Q: The target is a DRBM domain-containing protein from Tulasnella sp. JGI-2019a: MPQADGFIQLIIPLTLLVTQPRWFTQVHNFAKRRWIDIHVVNVPEGPRHAEVWTSTIIIRDVRTDALVQCAGSMHSATGATKRSAQDAASYLALVALGVTQ

The starting design is an 81-residue minibinder: NPRARRIRRLAMRQEFRYQRRYIRRLAREYAGDRRVRRDVRRLRRRLRIFRRRLRNGTSAQAYRAFRRLMRLVSRVKRKLA

The predicted pose of the binder on its target:
């Protein structure tokens, strides 16, 4: 997997994602509590019968000094659906925020 | 990975437009505040660097510029809170 210019791409096994709480809900709860501001970009590519979704979560700002290193970070993941890609990207964002391992 | 690079640049272009709008609002709302005017000048400088790297730089150069912009945006927002 290519590592380019500080962009790190992680592949999360689908089995782990299916058996975990909905990670996007947790990222959303962080934003709702006003600890961070996020933006989500979802892009499908490929033929209709084999679309691959890429979800990118951007942490626009952080409202606590403990998380200032996360400002502007982007966390991307792919999946067969928009939801699965978004949940995987959310897991990566939560890892960066120090919320999960 | 050309796909990841393309999507990353798309996201950064969207973020550039969003932050430009925010910085313009900040300049208008706090036009009479000397301390905020200084911060707006710093933000505009970082925004210009980010735009140049998006247009003419590598993805890593653009991303580093984006991160520097966002750290400054976060600090300014905390001052105004």
């Amino acid at each position: 997997m290519p590592q380019a210019d500080g962009f790190i791409q992680l592949i999360i096994p689908l089995t782990l994602l299916v058996t975990q709480p909905r990670w996007f809900t947790q990222v959303h709860n962080f934003a709702k509590r006003r600890w961070i501001d996020i933006h989500v970009v979802n892009v499908p590519e490929g033929p209709r019968h084999a679309e691959v979704w890429t979800s990118t979560i951007i942490i626009r700002d952080v409202r606590t000094d403990a998380l200032v290193q996360c400002a502007g970070s982007m966390h991307s993941a792919t999946g067969a659906t928009k939801r699965s890609a978004q949940d995987a990207a959310s897991y990566l964002a939560l890892v960066a925020l120090g919320v999960t391992q | 990975n050309p796909r990841a690079r393309r999507i990353r640049r798309l996201a950064m272009r969207q973020e550039f437009r969003y932050q430009r709008r925010y910085i313009r609002r900040l300049a208008r709302e706090y036009a009479g505040d000397r301390r905020v005017r200084r911060d707006v000048r710093r933000l505009r400088r970082r925004l210009r660097i980010f735009r140049r790297r998006l247009r003419n730089g590598t993805s890593a150069q653009a991303y580093r510029a984006f991160r520097r912009l966002m750290r400054l945006v976060s600090r300014v927002k905390r001052k105004l809170a």

Where do they meet?

A: Binder helices 1 and 3 lie across the target's strands, covering Val43, Ile58 and Met74, with charged Glu45, Arg60, Asp61 and Asp65 nearby. All structures and outcomes here are computed predictions, not measurements.

Q: Binder Tyr18 rests on target Arg60, while Ser59 has no lasting contact. Does Y18E with S59G confer improved recognition of the target?

A: No, predicted recognition is unaffected, so the start remains the running best. Glu18 only grazes Arg60 and Gly59 stays clear, suggesting that the ring is dispensable.

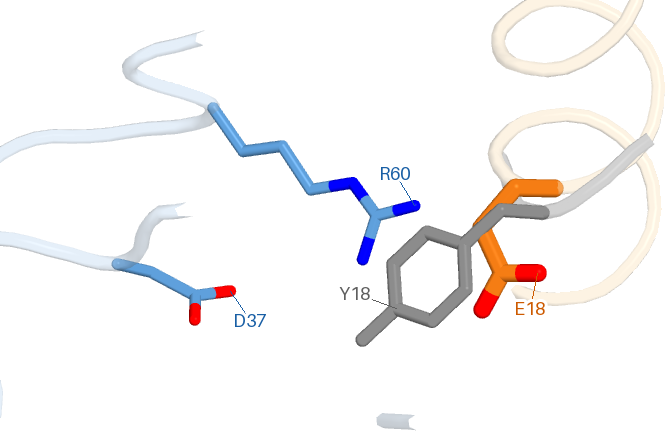
Y18E near target Asp37 and Arg60, with the old side chain gray, the new one orange and target residues blue. Dashes in these pictures mark polar contacts in a single prediction; some don't hold up in repeat predictions, and the text doesn't count them.

Q: Is Y18S with R71E, changing that tyrosine and an arginine that brushes target Val68 and Ala71, predicted to strengthen or weaken binding?

A: Predicted to weaken it. Ser18 hardly reaches Arg60, and Glu71 keeps the same faint contacts. Added negative charge may disagree with the target's aspartates, but either mutation could be responsible.

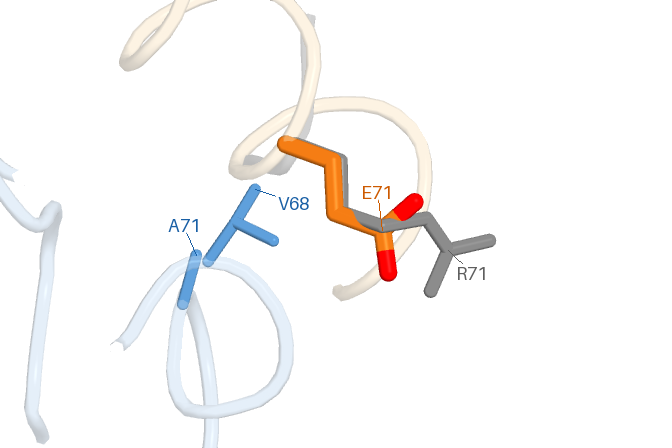
R71E beside target Val68 and Ala71.

Q: Binder Ile7 sits on target Val43 and Thr54, and Phe66 covers Ile58, Gly72 and Met74. Would I7L with F66V strengthen the grip?

A: No, the modelled grip is much weaker. Leu7 keeps both partners, but Val66 reaches only Met74. Removing the large ring probably leaves a gap in the hydrophobic interface.

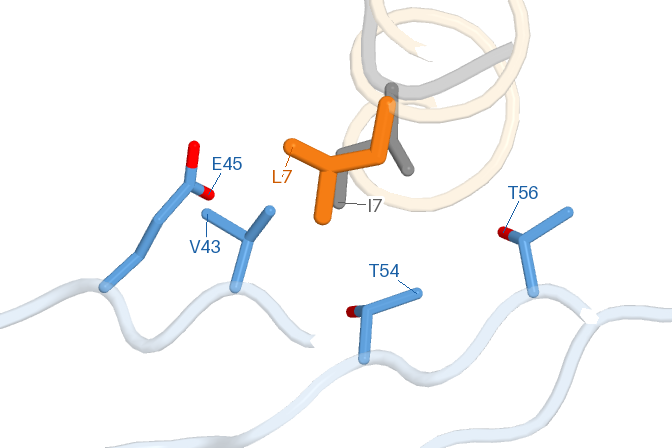
I7L among target Val43, Glu45, Thr54 and Thr56.

Q: Binder Gln14 skims target His39 and Val41, and Arg78 forms a salt bridge with Asp65. Will the target be bound less tightly after Q14K and R78Q?

A: No, about equally tightly in the prediction, and neither mutation is kept. Lys14 leans on Val41 and Gln78 on Arg63, perhaps offsetting the lost bridge.

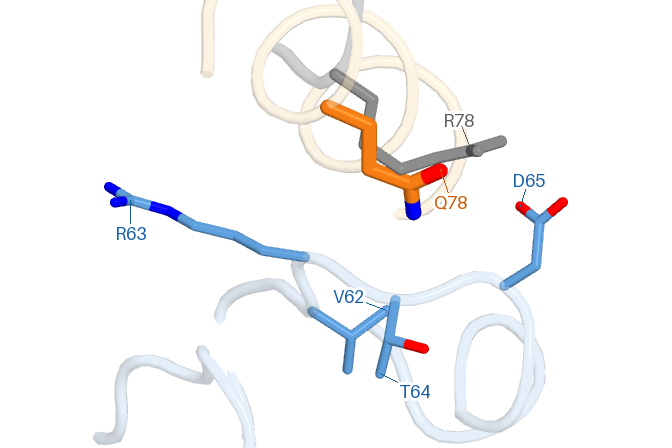
R78Q near target Arg63, Thr64 and Asp65.

Q: Binder Asn1 has no regular partner, while Glu15 touches target Ile58 and pairs with Arg60. Does the N1F and E15Y variant enhance binding?

A: No, it sharply reduces predicted binding. Phe1 merely brushes target Ser76 and Thr78. Tyr15 still contacts Ile58 and Arg60 but cannot form the salt bridge, a likely cost.

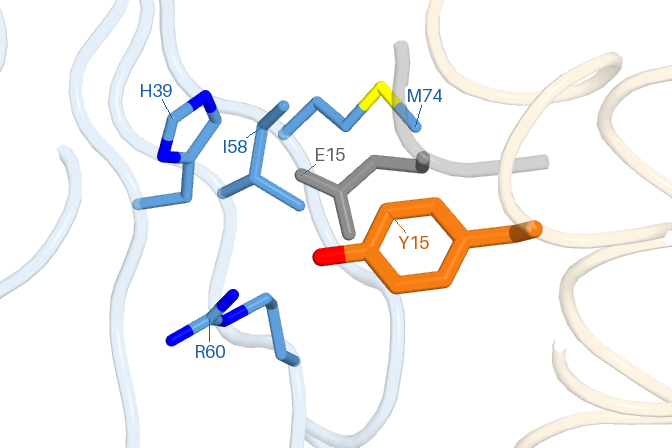
E15Y among target His39, Ile58, Arg60 and Met74.

Q: Binder Arg3 bridges to target Glu45 and touches Val52, while Arg8 grazes Met74. Does R3T with R8L improve recognition?

A: No, computed recognition is about the same, so neither is adopted. Thr3 scarcely meets Glu45, and Leu8 still only grazes Met74. Binder Arg6 also pairs with Glu45, which may cushion the loss.

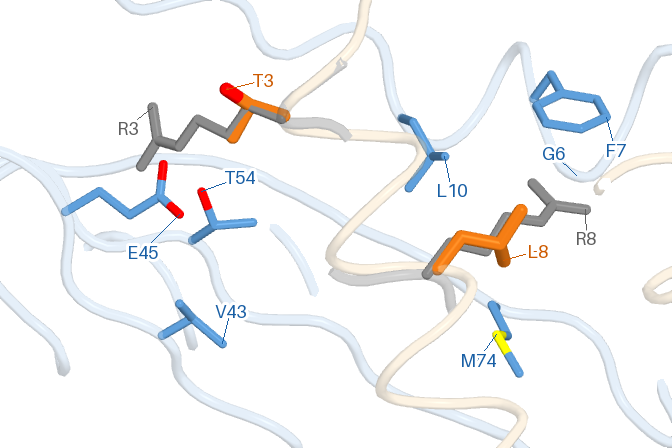
R3T and R8L near target Val43, Glu45, Thr54 and Met74.

Q: Binder Tyr18 lies against target Arg60, which Gln19 touches lightly. Is Y18E with Q19L predicted to strengthen or weaken binding?

A: Predicted to weaken it. Glu18 skims Arg60 and Leu19 loses contact. Since Y18E was tolerated earlier, suspicion falls on Leu19, a greasy side chain left without a partner.

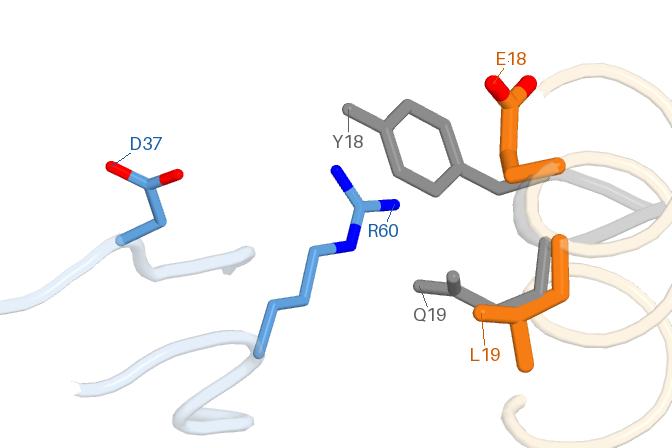
Y18E and Q19L near target Asp37 and Arg60.

Q: Would Q19I with K77S strengthen the grip? Besides Gln19, this replaces a binder lysine that forms a salt bridge with target Asp61.

A: No, it weakens the predicted grip. Ile19 finds no partner, and Ser77 only brushes Asp61 and Arg63. Either the lost bridge or another hydrophobic residue at 19 could explain it.

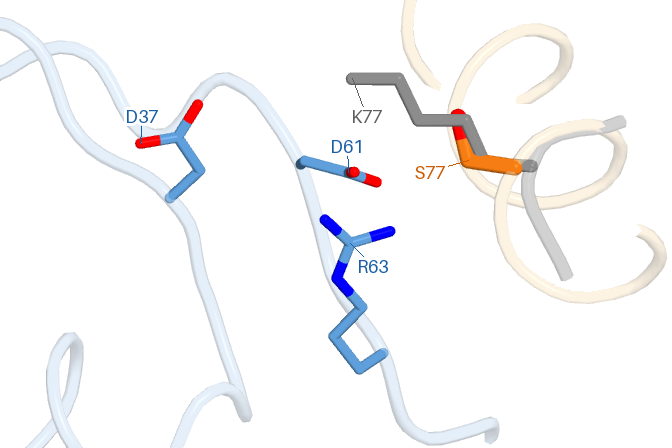
K77S near target Asp37, Asp61 and Arg63.

Q: Will the target be bound less tightly after I7V and Y18L, which alter the contacts with target Val43 and Thr54, and with Arg60?

A: Yes, less tightly in the model. Val7 keeps both partners and adds Val41, while Leu18 makes only glancing contact with His39 and Arg60. Poorer packing at 18 may contribute, but the contacts give no clear explanation.

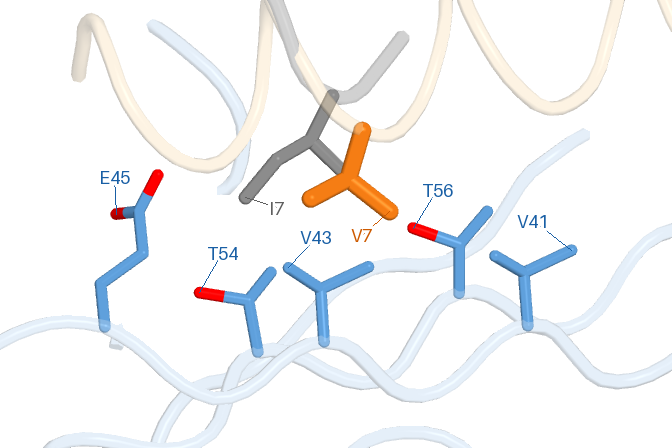
I7V among target Val41, Val43 and Thr54.

Q: Neither Asn1 nor Ala4 of the binder consistently touches the target. Does the N1S and A4I variant enhance binding?

A: Yes, it enhances predicted binding and becomes the running best, carrying both mutations forward. Ser1 stays free, but Ile4 reaches target Ser76. Binder Arg8 now lies against Met74 and hydrogen bonds to its backbone. The larger side chain at 4 plausibly extends the interface, though it isn't tested alone.

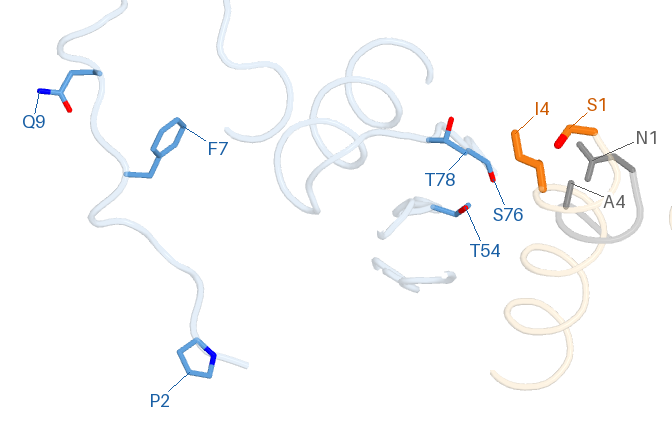
A4I and N1S, with target Phe7, Thr54, Ser76 and Thr78.

Q: Binder Ile7 still covers target Val43 and Thr54, and Glu15 pairs with Arg60. Does I7N with E15Y improve recognition?

A: No, predicted recognition worsens greatly. Asn7 hydrogen bonds to Thr56 but leaves Val43, and Tyr15 loses the salt bridge. Both E15Y variants fare badly, which points to that bridge, though a polar residue at 7 may also hurt.

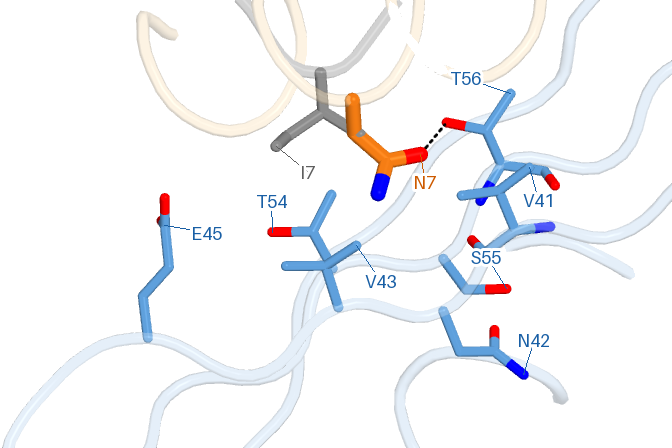
I7N among target Val43, Thr54 and Thr56.

Q: Is Y18I with R78K, at the binder's contacts with target Arg60 and Asp65, predicted to strengthen or weaken binding?

A: Neither; predicted binding stays about the same, and the running best stands. Ile18 rests on Arg60 and Lys78 bridges to Asp65, so each seems to do its predecessor's job.

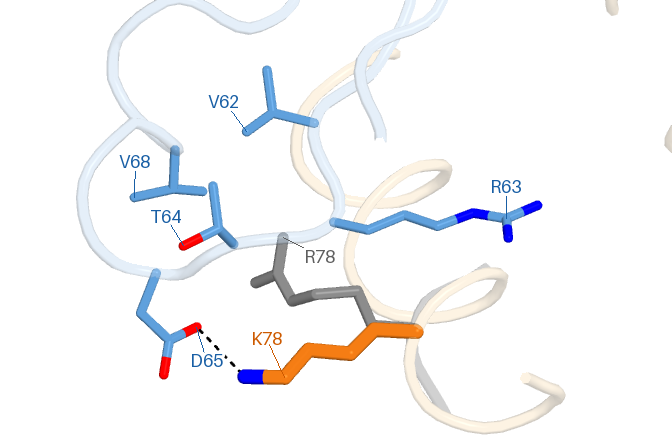
R78K near target Arg63, Thr64 and Asp65.

Q: Binder Arg3 pairs with target Glu45, and Tyr63 touches Met74 and hydrogen bonds to its backbone. Would R3F with Y63F strengthen the grip?

A: No, the computed grip weakens greatly. Phe3 lies on Val43 and Glu45 without a salt bridge, Phe63 loses the hydrogen bond, and Ile4 comes off Ser76. Threonine was tolerated at 3, so the ring's bulk or the missing hydroxyl at 63 seems likelier to matter than the charge.

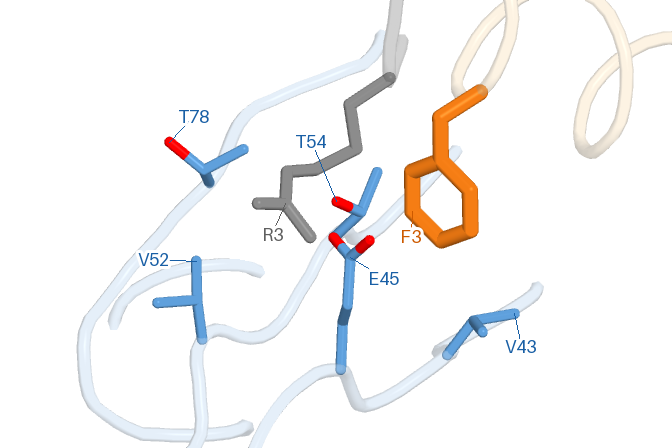
R3F near target Val43, Glu45 and Val52.

Q: Binder Tyr63 contacts target Met74, and Met70 spans Arg60, Ala71 and Gly72. Will the target be bound less tightly after Y63G and M70W?

A: Yes, far less tightly by prediction. Gly63 loses contact. Trp70 hydrogen bonds to Arg60's backbone but leaves Ala71, and binder Arg67 loses its backbone hydrogen bonds to the target. Uncovering Met74, loosening the helix with glycine and crowding by tryptophan could all contribute.

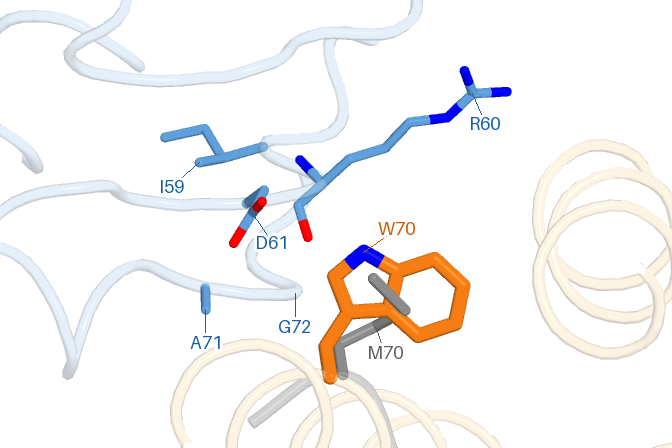
M70W near target Arg60, Ala71 and Gly72.

Q: Binder Arg8 holds target Met74 by packing and a backbone hydrogen bond, and Tyr18 meets Arg60. Does the R8M and Y18E variant enhance binding?

A: No, predicted binding is essentially unaltered, and neither is retained. Met8 keeps the packing, and Glu18 again grazes Arg60. Arg8's hydrogen bond appears optional.

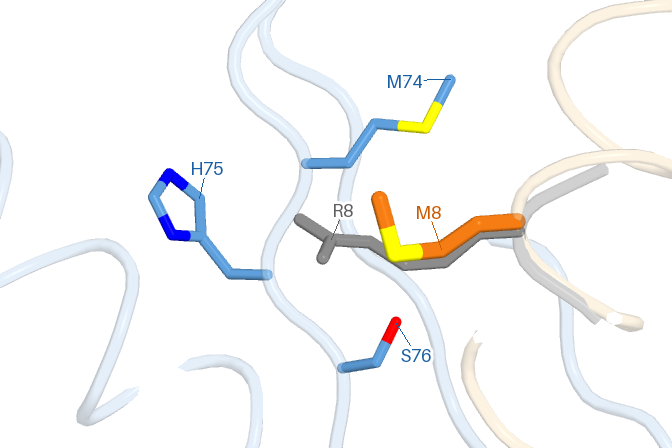
R8M beside target Met74, His75 and Ser76.

Q: Binder Ile7 sits on target Val43 and Thr54. Arg67 touches Gly72 and Ser73 and hydrogen bonds to the backbones of Gln69 and Ala71. Does I7V with R67E improve recognition?

A: Yes, predicted recognition improves, making this the running best. Val7 adds target Val41, as does binder Leu10. Glu67 only skims Ala71 and Gly72, and binder Tyr63 loses its hydrogen bond. Helix 1 may seat more snugly, but I7V did worse alongside Y18L, so the contacts don't settle which mutation helps.

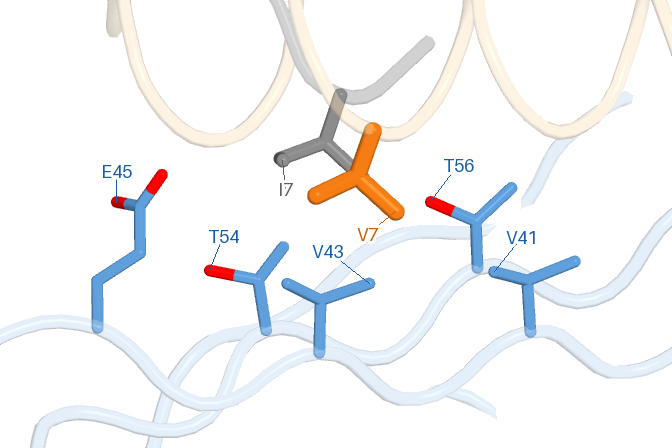
I7V among target Val41, Val43, Thr54 and Thr56.

Q: Which design is best overall?

A: That last variant, carrying N1S, A4I, I7V and R67E, is predicted to bind far better than the start, with a confidently modelled interface: SPRIRRVRRLAMRQEFRYQRRYIRRLAREYAGDRRVRRDVRRLRRRLRIFRRRLRNGTSAQAYRAFERLMRLVSRVKRKLA

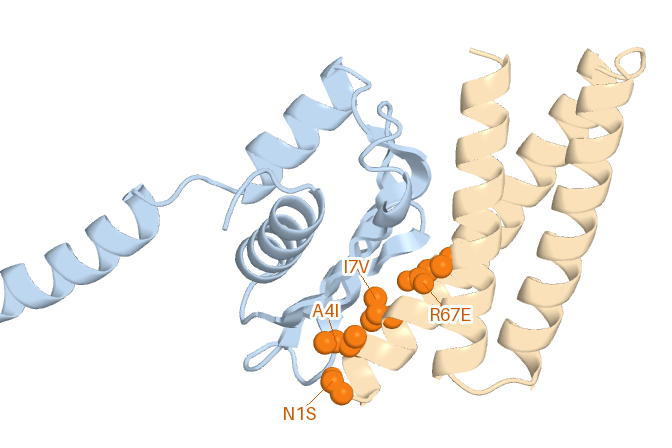
The final complex, with the target pale blue, the binder pale orange and side chains that differ from the start as orange spheres.

Q: What does this target want from a binder?

A: The predictions favor hydrophobic coverage of its strands: binder Ile4 on target Ser76, a compact branched residue at 7 over Val41, Val43 and Thr54, Phe66 over Ile58, Gly72 and Met74, Tyr63 on Met74, and flexible Met70 by Arg60. They also favor Glu15 paired with target Arg60. Binder positions 8, 18 and 78 tolerate some substitutions, and Arg67's hydrogen bonds are unnecessary.

Though all arise from paired mutations, the predictions argue against tyrosine at 15, asparagine at 7, hydrophobic residues at 19, shrinking 63, 66 or 77, and bulky rings at 3 or 70.